# Designing an antibody Fv against IscA

The binder covers a patch of IscA, an Fe-S cluster assembly iron-binding protein from Pseudonocardiaceae, where the end of a helix and the following loop lie beside largely hydrophobic strands. All structures here are computed, and every outcome comes from judging those predicted interfaces rather than from measurement.

Target sequence: MLLITPDAGLAIQALTEQAGVAVDGGLRIDTLSANGSVPNFALSIAALPDEADQVVTEETTGSRVLLDSLTASYLADQELDVSSDAEGAFRFRFTPTAQAD

Starting design: VH: EVQLVQSGAEVKKPGASVKVSCKASGYTFTRHYMHWVRQAPGQGLEWIGGIFPGFDVKIYRRKFQGRVTMTADTSTSTVYMELSSLRSEDTAVYYCARSHGTYFDYWGQGTLVTVSS VL: DVQVTQSPSSLSASVGDRVTITCRSSQSVLYSGGRNYLSWYLHKPGKAPQLLIYEASNRASGVPDRFSGSGSGTDFTLTISSLQPEDFATYYCMQGDGISPTFGQGTKVEIK

Predicted structure:
Amino acid sequence: MLLITPDAGLAIQALTEQAGVAVDGGLRIDTLSANGSVPNFALSIAALPDEADQVVTEETTGSRVLLDSLTASYLADQELDVSSDAEGAFRFRFTPTAQAD
Amino acid sequence: EVQLVQSGAEVKKPGASVKVSCKASGYTFTRHYMHWVRQAPGQGLEWIGGIFPGFDVKIYRRKFQGRVTMTADTSTSTVYMELSSLRSEDTAVYYCARSHGTYFDYWGQGTLVTVSS
Amino acid sequence: DVQVTQSPSSLSASVGDRVTITCRSSQSVLYSGGRNYLSWYLHKPGKAPQLLIYEASNRASGVPDRFSGSGSGTDFTLTISSLQPEDFATYYCMQGDGISPTFGQGTKVEIK
Repeated sequence: MLLITPDAGLAIQALTEQAGVAVDGGLRIDTLSANGSVPNFALSIAALPDEADQVVTEETTGSRVLLDSLTASYLADQELDVSSDAEGAFRFRFTPTAQAD
Repeated sequence: EVQLVQSGAEVKKPGASVKVSCKASGYTFTRHYMHWVRQAPGQGLEWIGGIFPGFDVKIYRRKFQGRVTMTADTSTSTVYMELSSLRSEDTAVYYCARSHGTYFDYWGQGTLVTVSS
Repeated sequence: DVQVTQSPSSLSASVGDRVTITCRSSQSVLYSGGRNYLSWYLHKPGKAPQLLIYEASNRASGVPDRFSGSGSGTDFTLTISSLQPEDFATYYCMQGDGISPTFGQGTKVEIK
């Protein structure tokens, strides 16, 4: 299952609150292409999950990530984090999780 | 004070593209969505899309999907809207507007884009 | 998607008149947090739109108290209690969250 850092949770909270969709909404991640070992993803904000979405919640903030089943399988061993620059801009990134054997 | 200052009027031929800028000041640029709204002659207001400059998150109205591109430059606090494959019905005044949650609290002065052969 | 209909499309009024404009959304704009995502704007030719009312009933900063908003769910009203010369304009309601807003078609308020 995708892990979400507290910092990514705060970023998602800001995005959803500033769009007025914080109660039921979340960061939507969609798979664009599967050529190669790592597929490309697109990020957007949705007001509600689709009916078949998997919903992953960051515990500290309650922020939600919305995934279809394909995207959820691609991200199962990943952690969603965020980095910032000195101007206050943020970038989401995925890193492999350290999994126990 | 919050100010949104847009680029000047444009005249374009059908099939061309136009890129309109909106320079923001007086607030934290990376913490608010910026939207684009247009009004064609004799018509009402029409929402085009929005961008969150802090994360480069973009939301386009389906009607414009594939023809509109919004970008932001955080170093100049400027948002750009590019509309391609222009048609005569794209003739309108284009406004940028800052949102606070679900409403647009500050607006740019508008940019007239005229598409004529 | 969501249809937003204003009524009337236009009206003529005199200074001092009470003016009422209605806005109806095809779907409820009352979100689970108890807030109605419905705002009202004033628009004059050659000028940018101006926010009047947000979340159905809250006046924006600097908006005179003759403007008031009411309603919940699908049916909303903008009231101008005593029309002033500067109030002759087109008024728009807008519904929705910040990712799918829809404007009504507008109501033109003209001098009689």

Binder residues are marked VH or VL and numbered sequentially along each chain, not by an antibody scheme. Unmarked residues belong to the target.

At the start, VH Phe55 lies against target Ala11, Leu15, Val82, Phe90 and Phe92, while VL Ile99 covers Val21, Ile45, Ala46 and Ala47. VH Tyr33 and VL Gly98 hydrogen-bond to the helix backbone. Each trial modifies the best design so far, called the template, and is compared with it.

## The helix end and its neighbouring strands

Q: In trial 1, what do VH Phe52His and VL Asp97Asn do? The phenylalanine rests on target Leu15 and Gln18, the aspartate on Val21.

A: The pair is expected to help, and becomes the template. VH His52 keeps the Leu15 contact, while VL Asn97 only grazes Ala19 and Gly20. VH Tyr33 gains contact with Leu15, VH Phe55 with Arg91 and VH Ile59 with Ile45, though VL Tyr37 loses its hydrogen bond to Gly20. A smaller ring or the loss of a charge may let the loops settle closer.

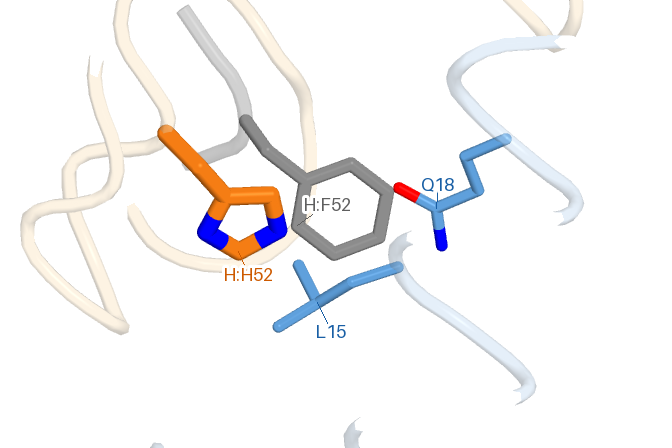
VH Phe52His beside target Leu15 and Gln18, with the old side chain gray, the new one orange and target residues blue. Only one of the repeated predictions is pictured each time, with dashes for its possible hydrogen bonds; the text counts only contacts that most of the models share.

Q: How does trial 2 fare with VH Asp56Gly and VH Lys58Met? In CDR-H2, the aspartate brushes target Leu43, and the lysine shares a backbone hydrogen bond with it.

A: These changes are expected to hurt badly. The binder cannot be placed reliably, so its new contacts are unknown. Glycine may loosen the stretch that pairs with the target strand.

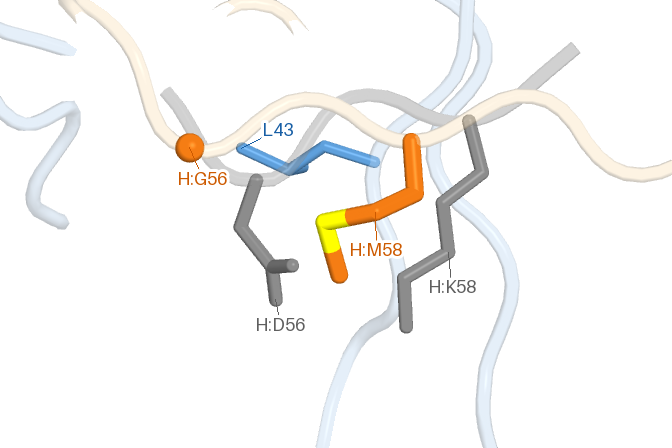
VH Lys58Met and VH Asp56Gly near target Leu43.

Q: What follows from VH Val57Thr and VL Gly98Tyr in trial 3? The valine lies along target Leu43, Ser44 and Ile45, and the glycine bonds backbone to backbone with Ala19.

A: Predicted binding is hurt severely, and no dependable arrangement emerges. Threonine brings a hydroxyl to a mostly nonpolar spot, and tyrosine may crowd a close backbone approach.

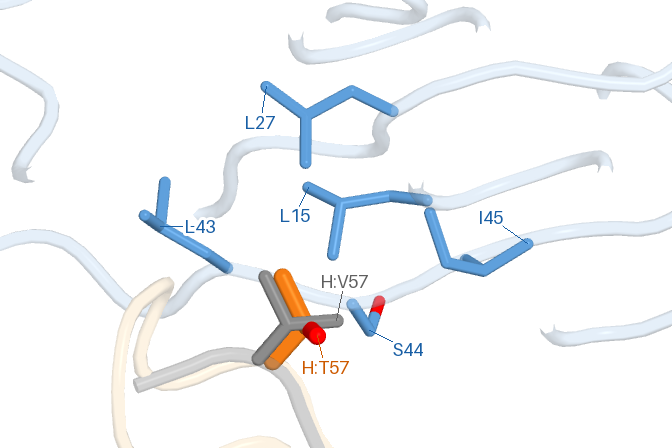
VH Val57Thr, overlaid on the template's pose, with target Leu15, Leu27, Leu43, Ser44 and Ile45.

Q: What happens in trial 4, with VH Tyr33Phe and VH Val57Ala? The tyrosine hydrogen-bonds to the target Leu15 backbone and contacts Leu15 and Gln18; the valine covers Leu43 to Ile45.

A: Together they are expected to hurt greatly, leaving the binder's position uncertain. Losing the tyrosine hydroxyl probably removes a hydrogen bond, while alanine may leave a gap over the strand.

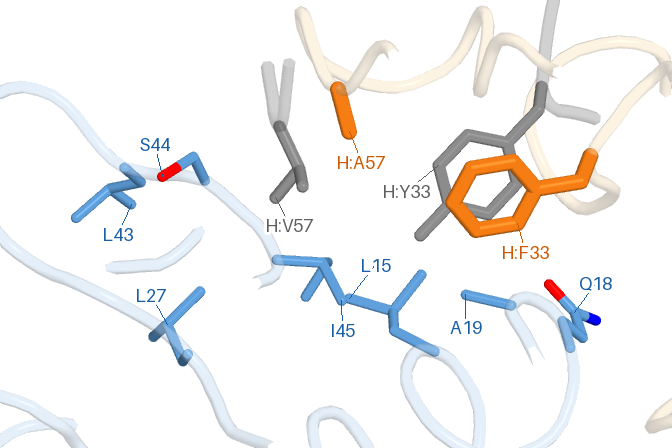
VH Tyr33Phe and VH Val57Ala with target Leu15, Gln18, Ala19, Leu43 and Ile45.

Q: How do VH Gly101Ser and VL Asn97His affect trial 5? The CDR-H3 glycine just reaches target Gln18, and the CDR-L3 asparagine skims Ala19 and Gly20.

A: This combination is expected to hurt a great deal. It gives no trustworthy complex, and such light original contacts do not explain why.

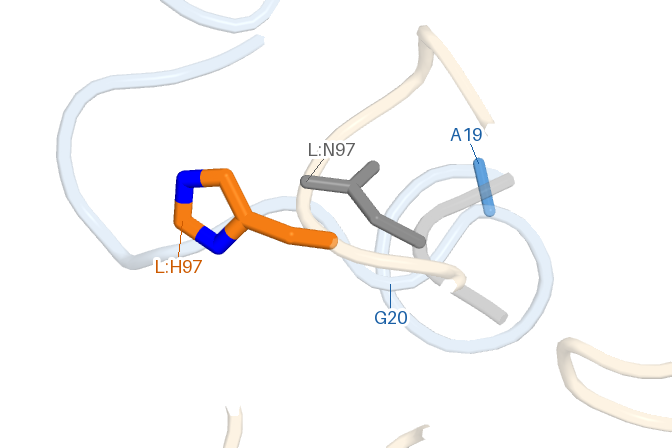
VL Asn97His beside target Ala19 and Gly20.

Q: What about VH Gly54Ile and VH Gly101Asn in trial 6? The first glycine lightly meets target Phe90 and Arg91, the second Gln18.

A: The prediction is that they hurt heavily, with no clear docking. A branched side chain at VH position 54 may clash with the strand or strain the CDR-H2 turn.

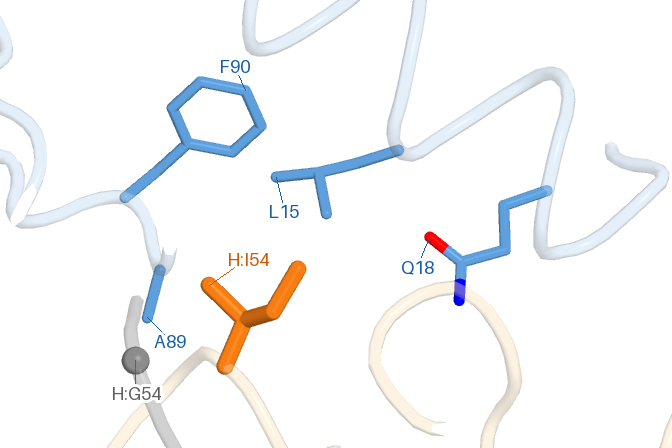
VH Gly54Ile among target Leu15, Gln18, Ala89 and Phe90.

Q: Trial 7 makes VH His52Trp and VH Lys58Ser, replacing residues that contact target Leu15 and bond to the Leu43 backbone, respectively. What results?

A: The changes are expected to hurt sharply, and the interface is unresolved. Tryptophan may be too large beside the helix, though serine could also unsettle the strand pairing.

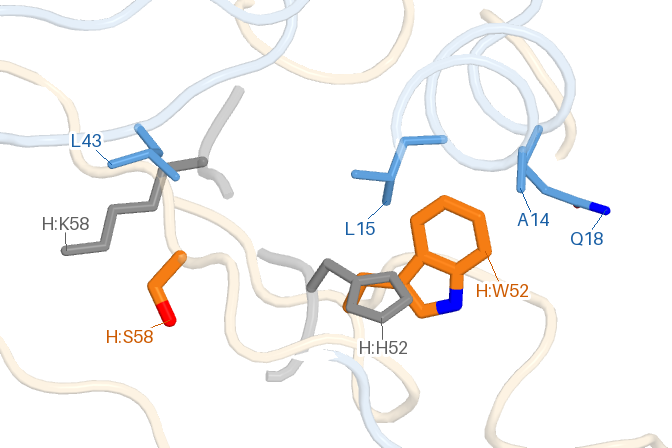
VH His52Trp and VH Lys58Ser with target Ala14, Leu15, Gln18 and Leu43.

Q: Where do VH Asp56Gly and VH Val57Ile lead in trial 8? The aspartate grazes target Leu43, and the valine spans Leu43 to Ile45.

A: They are expected to hurt. VH Gly56 makes no lasting contact, and VH Ile57 trades Ile45 for Leu15. VH Gly54 gains a backbone hydrogen bond with Phe90, but VH Lys58 loses its own with Leu43. VH Phe55 also leaves Arg91, and VH Ile59 leaves Ile45, suggesting that the whole loop shifts.

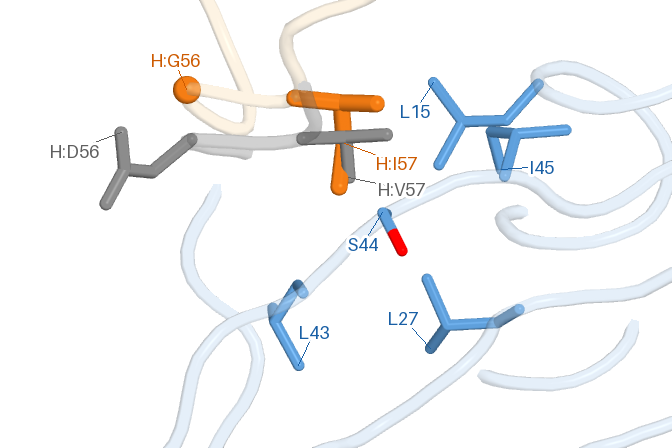
VH Val57Ile and VH Asp56Gly with target Leu15, Leu43, Ser44 and Ile45.

## The rim around target Gln18 and the CDR-H2 edge

Q: What comes of VH Asp56Asn and VH Thr102Ser in trial 9? The aspartate brushes target Leu43, and the threonine skims Gln18 and Gly20.

A: Though conservative, the pair is expected to hurt. VH Asn56 still brushes Leu43, and VH Ser102 has no stable contact. VH His52 and the VH Gly101 backbone both gain hydrogen bonds to Gln18, so the contacts do not readily explain the decline.

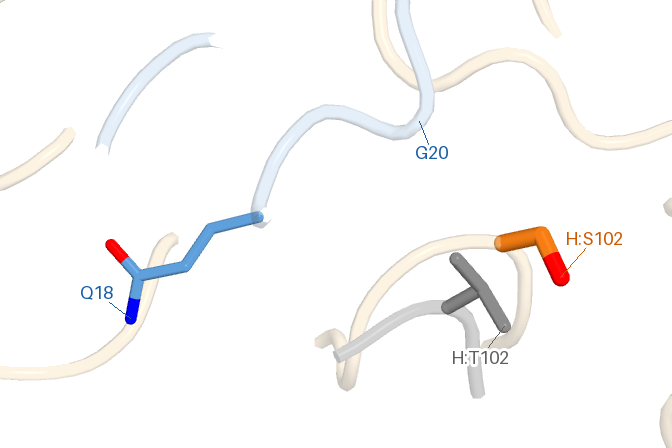
VH Thr102Ser near target Gln18 and Gly20.

Q: In trial 10, what is the effect of VH Ile59Val and VH Gly101Tyr? The isoleucine sits on target Ile45, and the glycine just reaches Gln18.

A: They are expected to help greatly, and both enter the template. VH Val59 keeps the Ile45 contact, while VH Tyr101 lightly meets Glu17 and Gln18. VH His52 gains a hydrogen bond to Gln18, and VL Asn97 settles against Gly20. Tyrosine may shelter the helix end, or valine may ease the fit over the strand; the trial cannot separate them.

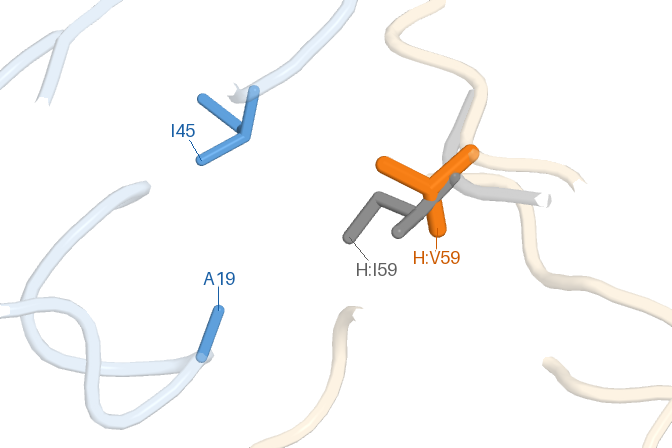
VH Ile59Val beside target Ala19 and Ile45.

Q: How does the template take VH Val57Met and VL Asn97Phe in trial 11? The valine lies on target Leu43 to Ile45, the asparagine on Gly20.

A: Modelled binding is hurt badly, with no convincing placement. Both replacements are larger, and either may overfill its site.

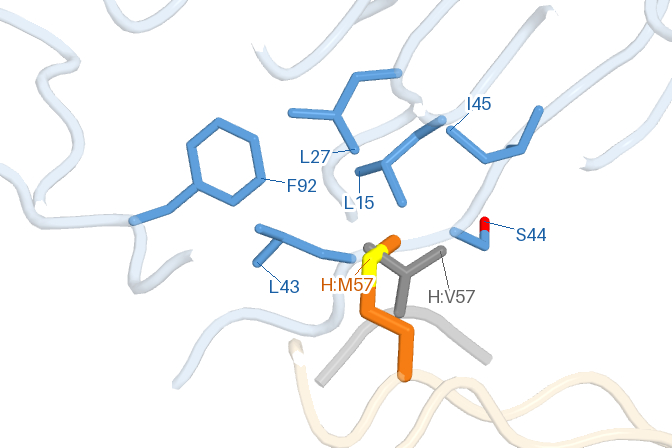
VH Val57Met among target Leu15, Leu27, Leu43, Ile45 and Phe92.

## CDR-H1 and the adjoining VH loops

Q: What do VH Tyr33Gln and VH Thr102His bring in trial 12? The tyrosine bonds to the target Leu15 backbone and covers Gln18 and Ala19; the threonine grazes Ala19 and Gly20.

A: They are expected to hurt severely, and the binder finds no definite position. Glutamine can form hydrogen bonds but probably lacks the ring's reach and flat surface. The histidine may contribute too.

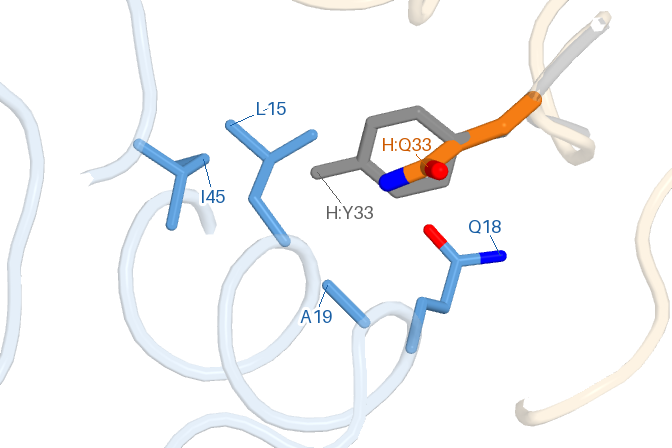
VH Tyr33Gln, overlaid on the template's pose, with target Leu15, Gln18, Ala19 and Ile45.

Q: Trial 13 combines VH Thr30Arg and VH Asp56Gly, where threonine rests on target Ala89 and aspartate brushes Leu43. How does it go?

A: The pair is expected to hurt greatly, and its contacts cannot be read reliably. Trial 8 retains a defined interface with the same glycine, so the long, charged arginine may add to the damage.

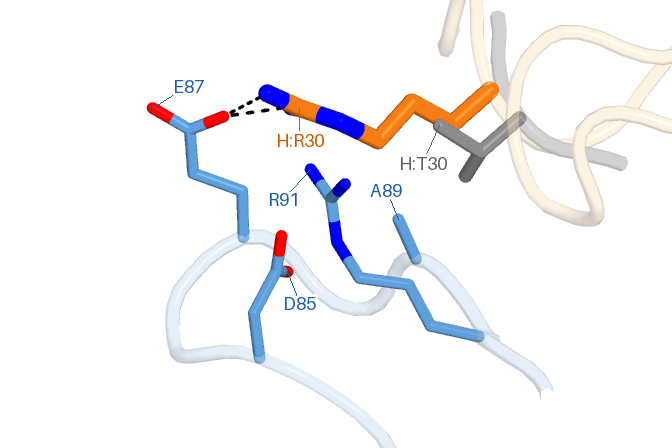
VH Thr30Arg near target Asp85, Glu87, Ala89 and Arg91.

Q: What if VH Asp56Gly accompanies VH Tyr101Phe, as in trial 14? The aspartate skims target Leu43, the tyrosine Glu17 and Gln18.

A: Again the changes are expected to hurt heavily, leaving the complex in doubt. A looser CDR-H2, a missing hydroxyl beside polar residues, or both could be responsible.

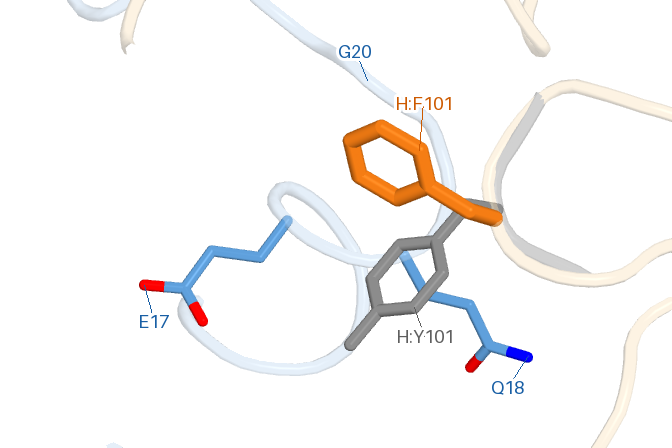
VH Tyr101Phe beside target Glu17, Gln18 and Gly20.

Q: How do VH His32Thr and VH His52Leu fare in trial 15? The first histidine has no consistent target contact; the second touches Leu15 and hydrogen-bonds to Gln18.

A: They hurt predicted binding badly, and no credible orientation appears. Leucine's side chain cannot make the Gln18 bond, and VH His32 may support its own loop.

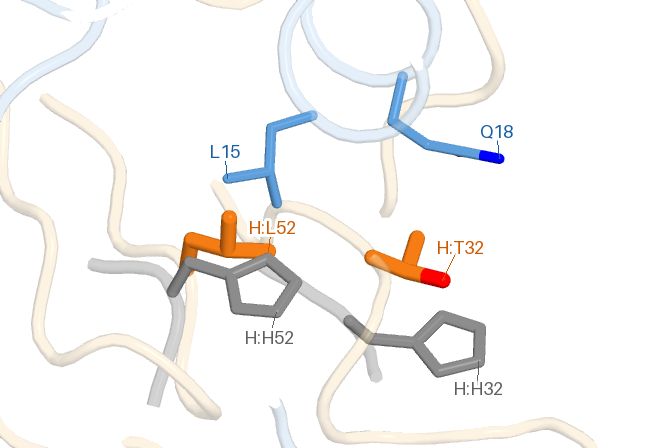
VH His52Leu and VH His32Thr with target Leu15 and Gln18.

## Where VH and VL share the surface

Q: What happens with VH Val57Ile and VL Ile99Thr in trial 16? The valine covers target Leu43 to Ile45, and the isoleucine covers Val21 and Ile45 to Ala47.

A: These are expected to hurt a great deal. VH Ile57 gains Leu15 and Phe92 but leaves Ile45, and VL Thr99 keeps only Ile45 and Ala46. VL Ser32 picks up Val23, yet VH Thr30 loses Ala89, VH Val59 loses Ile45 and VH Lys58 loses its Leu43 bond. The last two losses echo trial 8, suggesting that VH Ile57 displaces the loop, while threonine offers less hydrophobic cover.

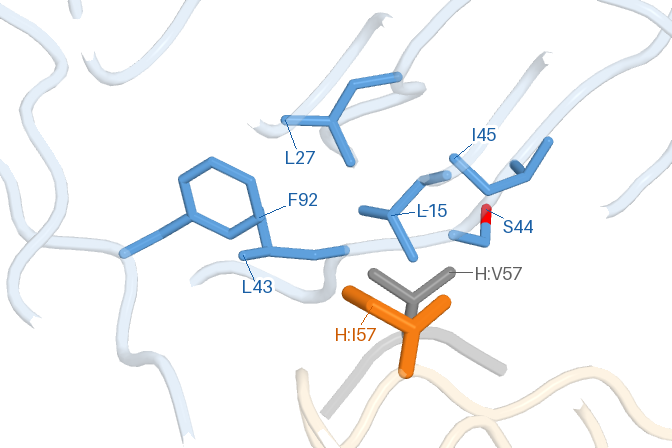
VH Val57Ile among target Leu15, Leu43, Ser44, Ile45 and Phe92.

Q: In trial 17, what do VH Tyr101Lys and VL Tyr37Ser do? The VH tyrosine grazes target Glu17 and Gln18, and the VL tyrosine lies against Gly20.

A: Replacing both rings is expected to hurt sharply. VH Lys101 only brushes Gln18, with no salt bridge to Glu17, and VL Ser37 falls out of regular contact. VH His52 loses its Gln18 bond, VH Val59 leaves Ile45 and VL Asn97 no longer rests on Gly20. One or both rings may brace the binder around the helix end.

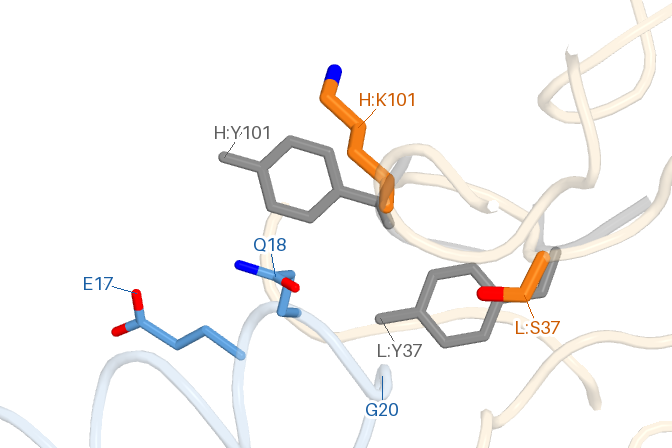
VH Tyr101Lys and VL Tyr37Ser with target Glu17, Gln18 and Gly20.

## The whole interface

The best design comes from trial 10 and carries VH Phe52His, VH Ile59Val, VH Gly101Tyr and VL Asp97Asn. Relative to the start, these changes together are expected to help greatly.

Final design: VH: EVQLVQSGAEVKKPGASVKVSCKASGYTFTRHYMHWVRQAPGQGLEWIGGIHPGFDVKVYRRKFQGRVTMTADTSTSTVYMELSSLRSEDTAVYYCARSHYTYFDYWGQGTLVTVSS VL: DVQVTQSPSSLSASVGDRVTITCRSSQSVLYSGGRNYLSWYLHKPGKAPQLLIYEASNRASGVPDRFSGSGSGTDFTLTISSLQPEDFATYYCMQGNGISPTFGQGTKVEIK

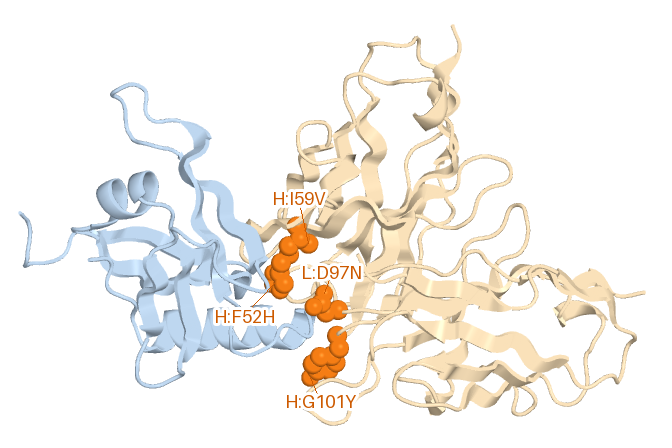
The final complex, with the target pale blue, the binder pale orange and side chains that differ from the start as orange spheres.

The predictions favor a closely fitted hydrophobic centre: aromatic VH Phe55 between helix and strands, compact VH Val57 and VH Val59 along the Ile45 strand, and aliphatic VL Ile99 reaching across to Val21. Hydrogen bonds to the target backbone surround it, from VH Tyr33 to Leu15, VH Lys58 to Leu43 and VL Gly98 to Ala19. At the helix end they favor side chains with polar groups: VH His52 and VH Tyr101 by Gln18, and VL Tyr37 and VL Asn97 by Gly20.

Because the changes come in pairs, advice on single positions is tentative. The predictions disfavor replacing VH Tyr33, VH Asp56 or VH Val57, adding bulk at VH Thr30, VH Gly54, VL Asn97 or VL Gly98, and putting small polar residues in place of VL Tyr37 or VL Ile99.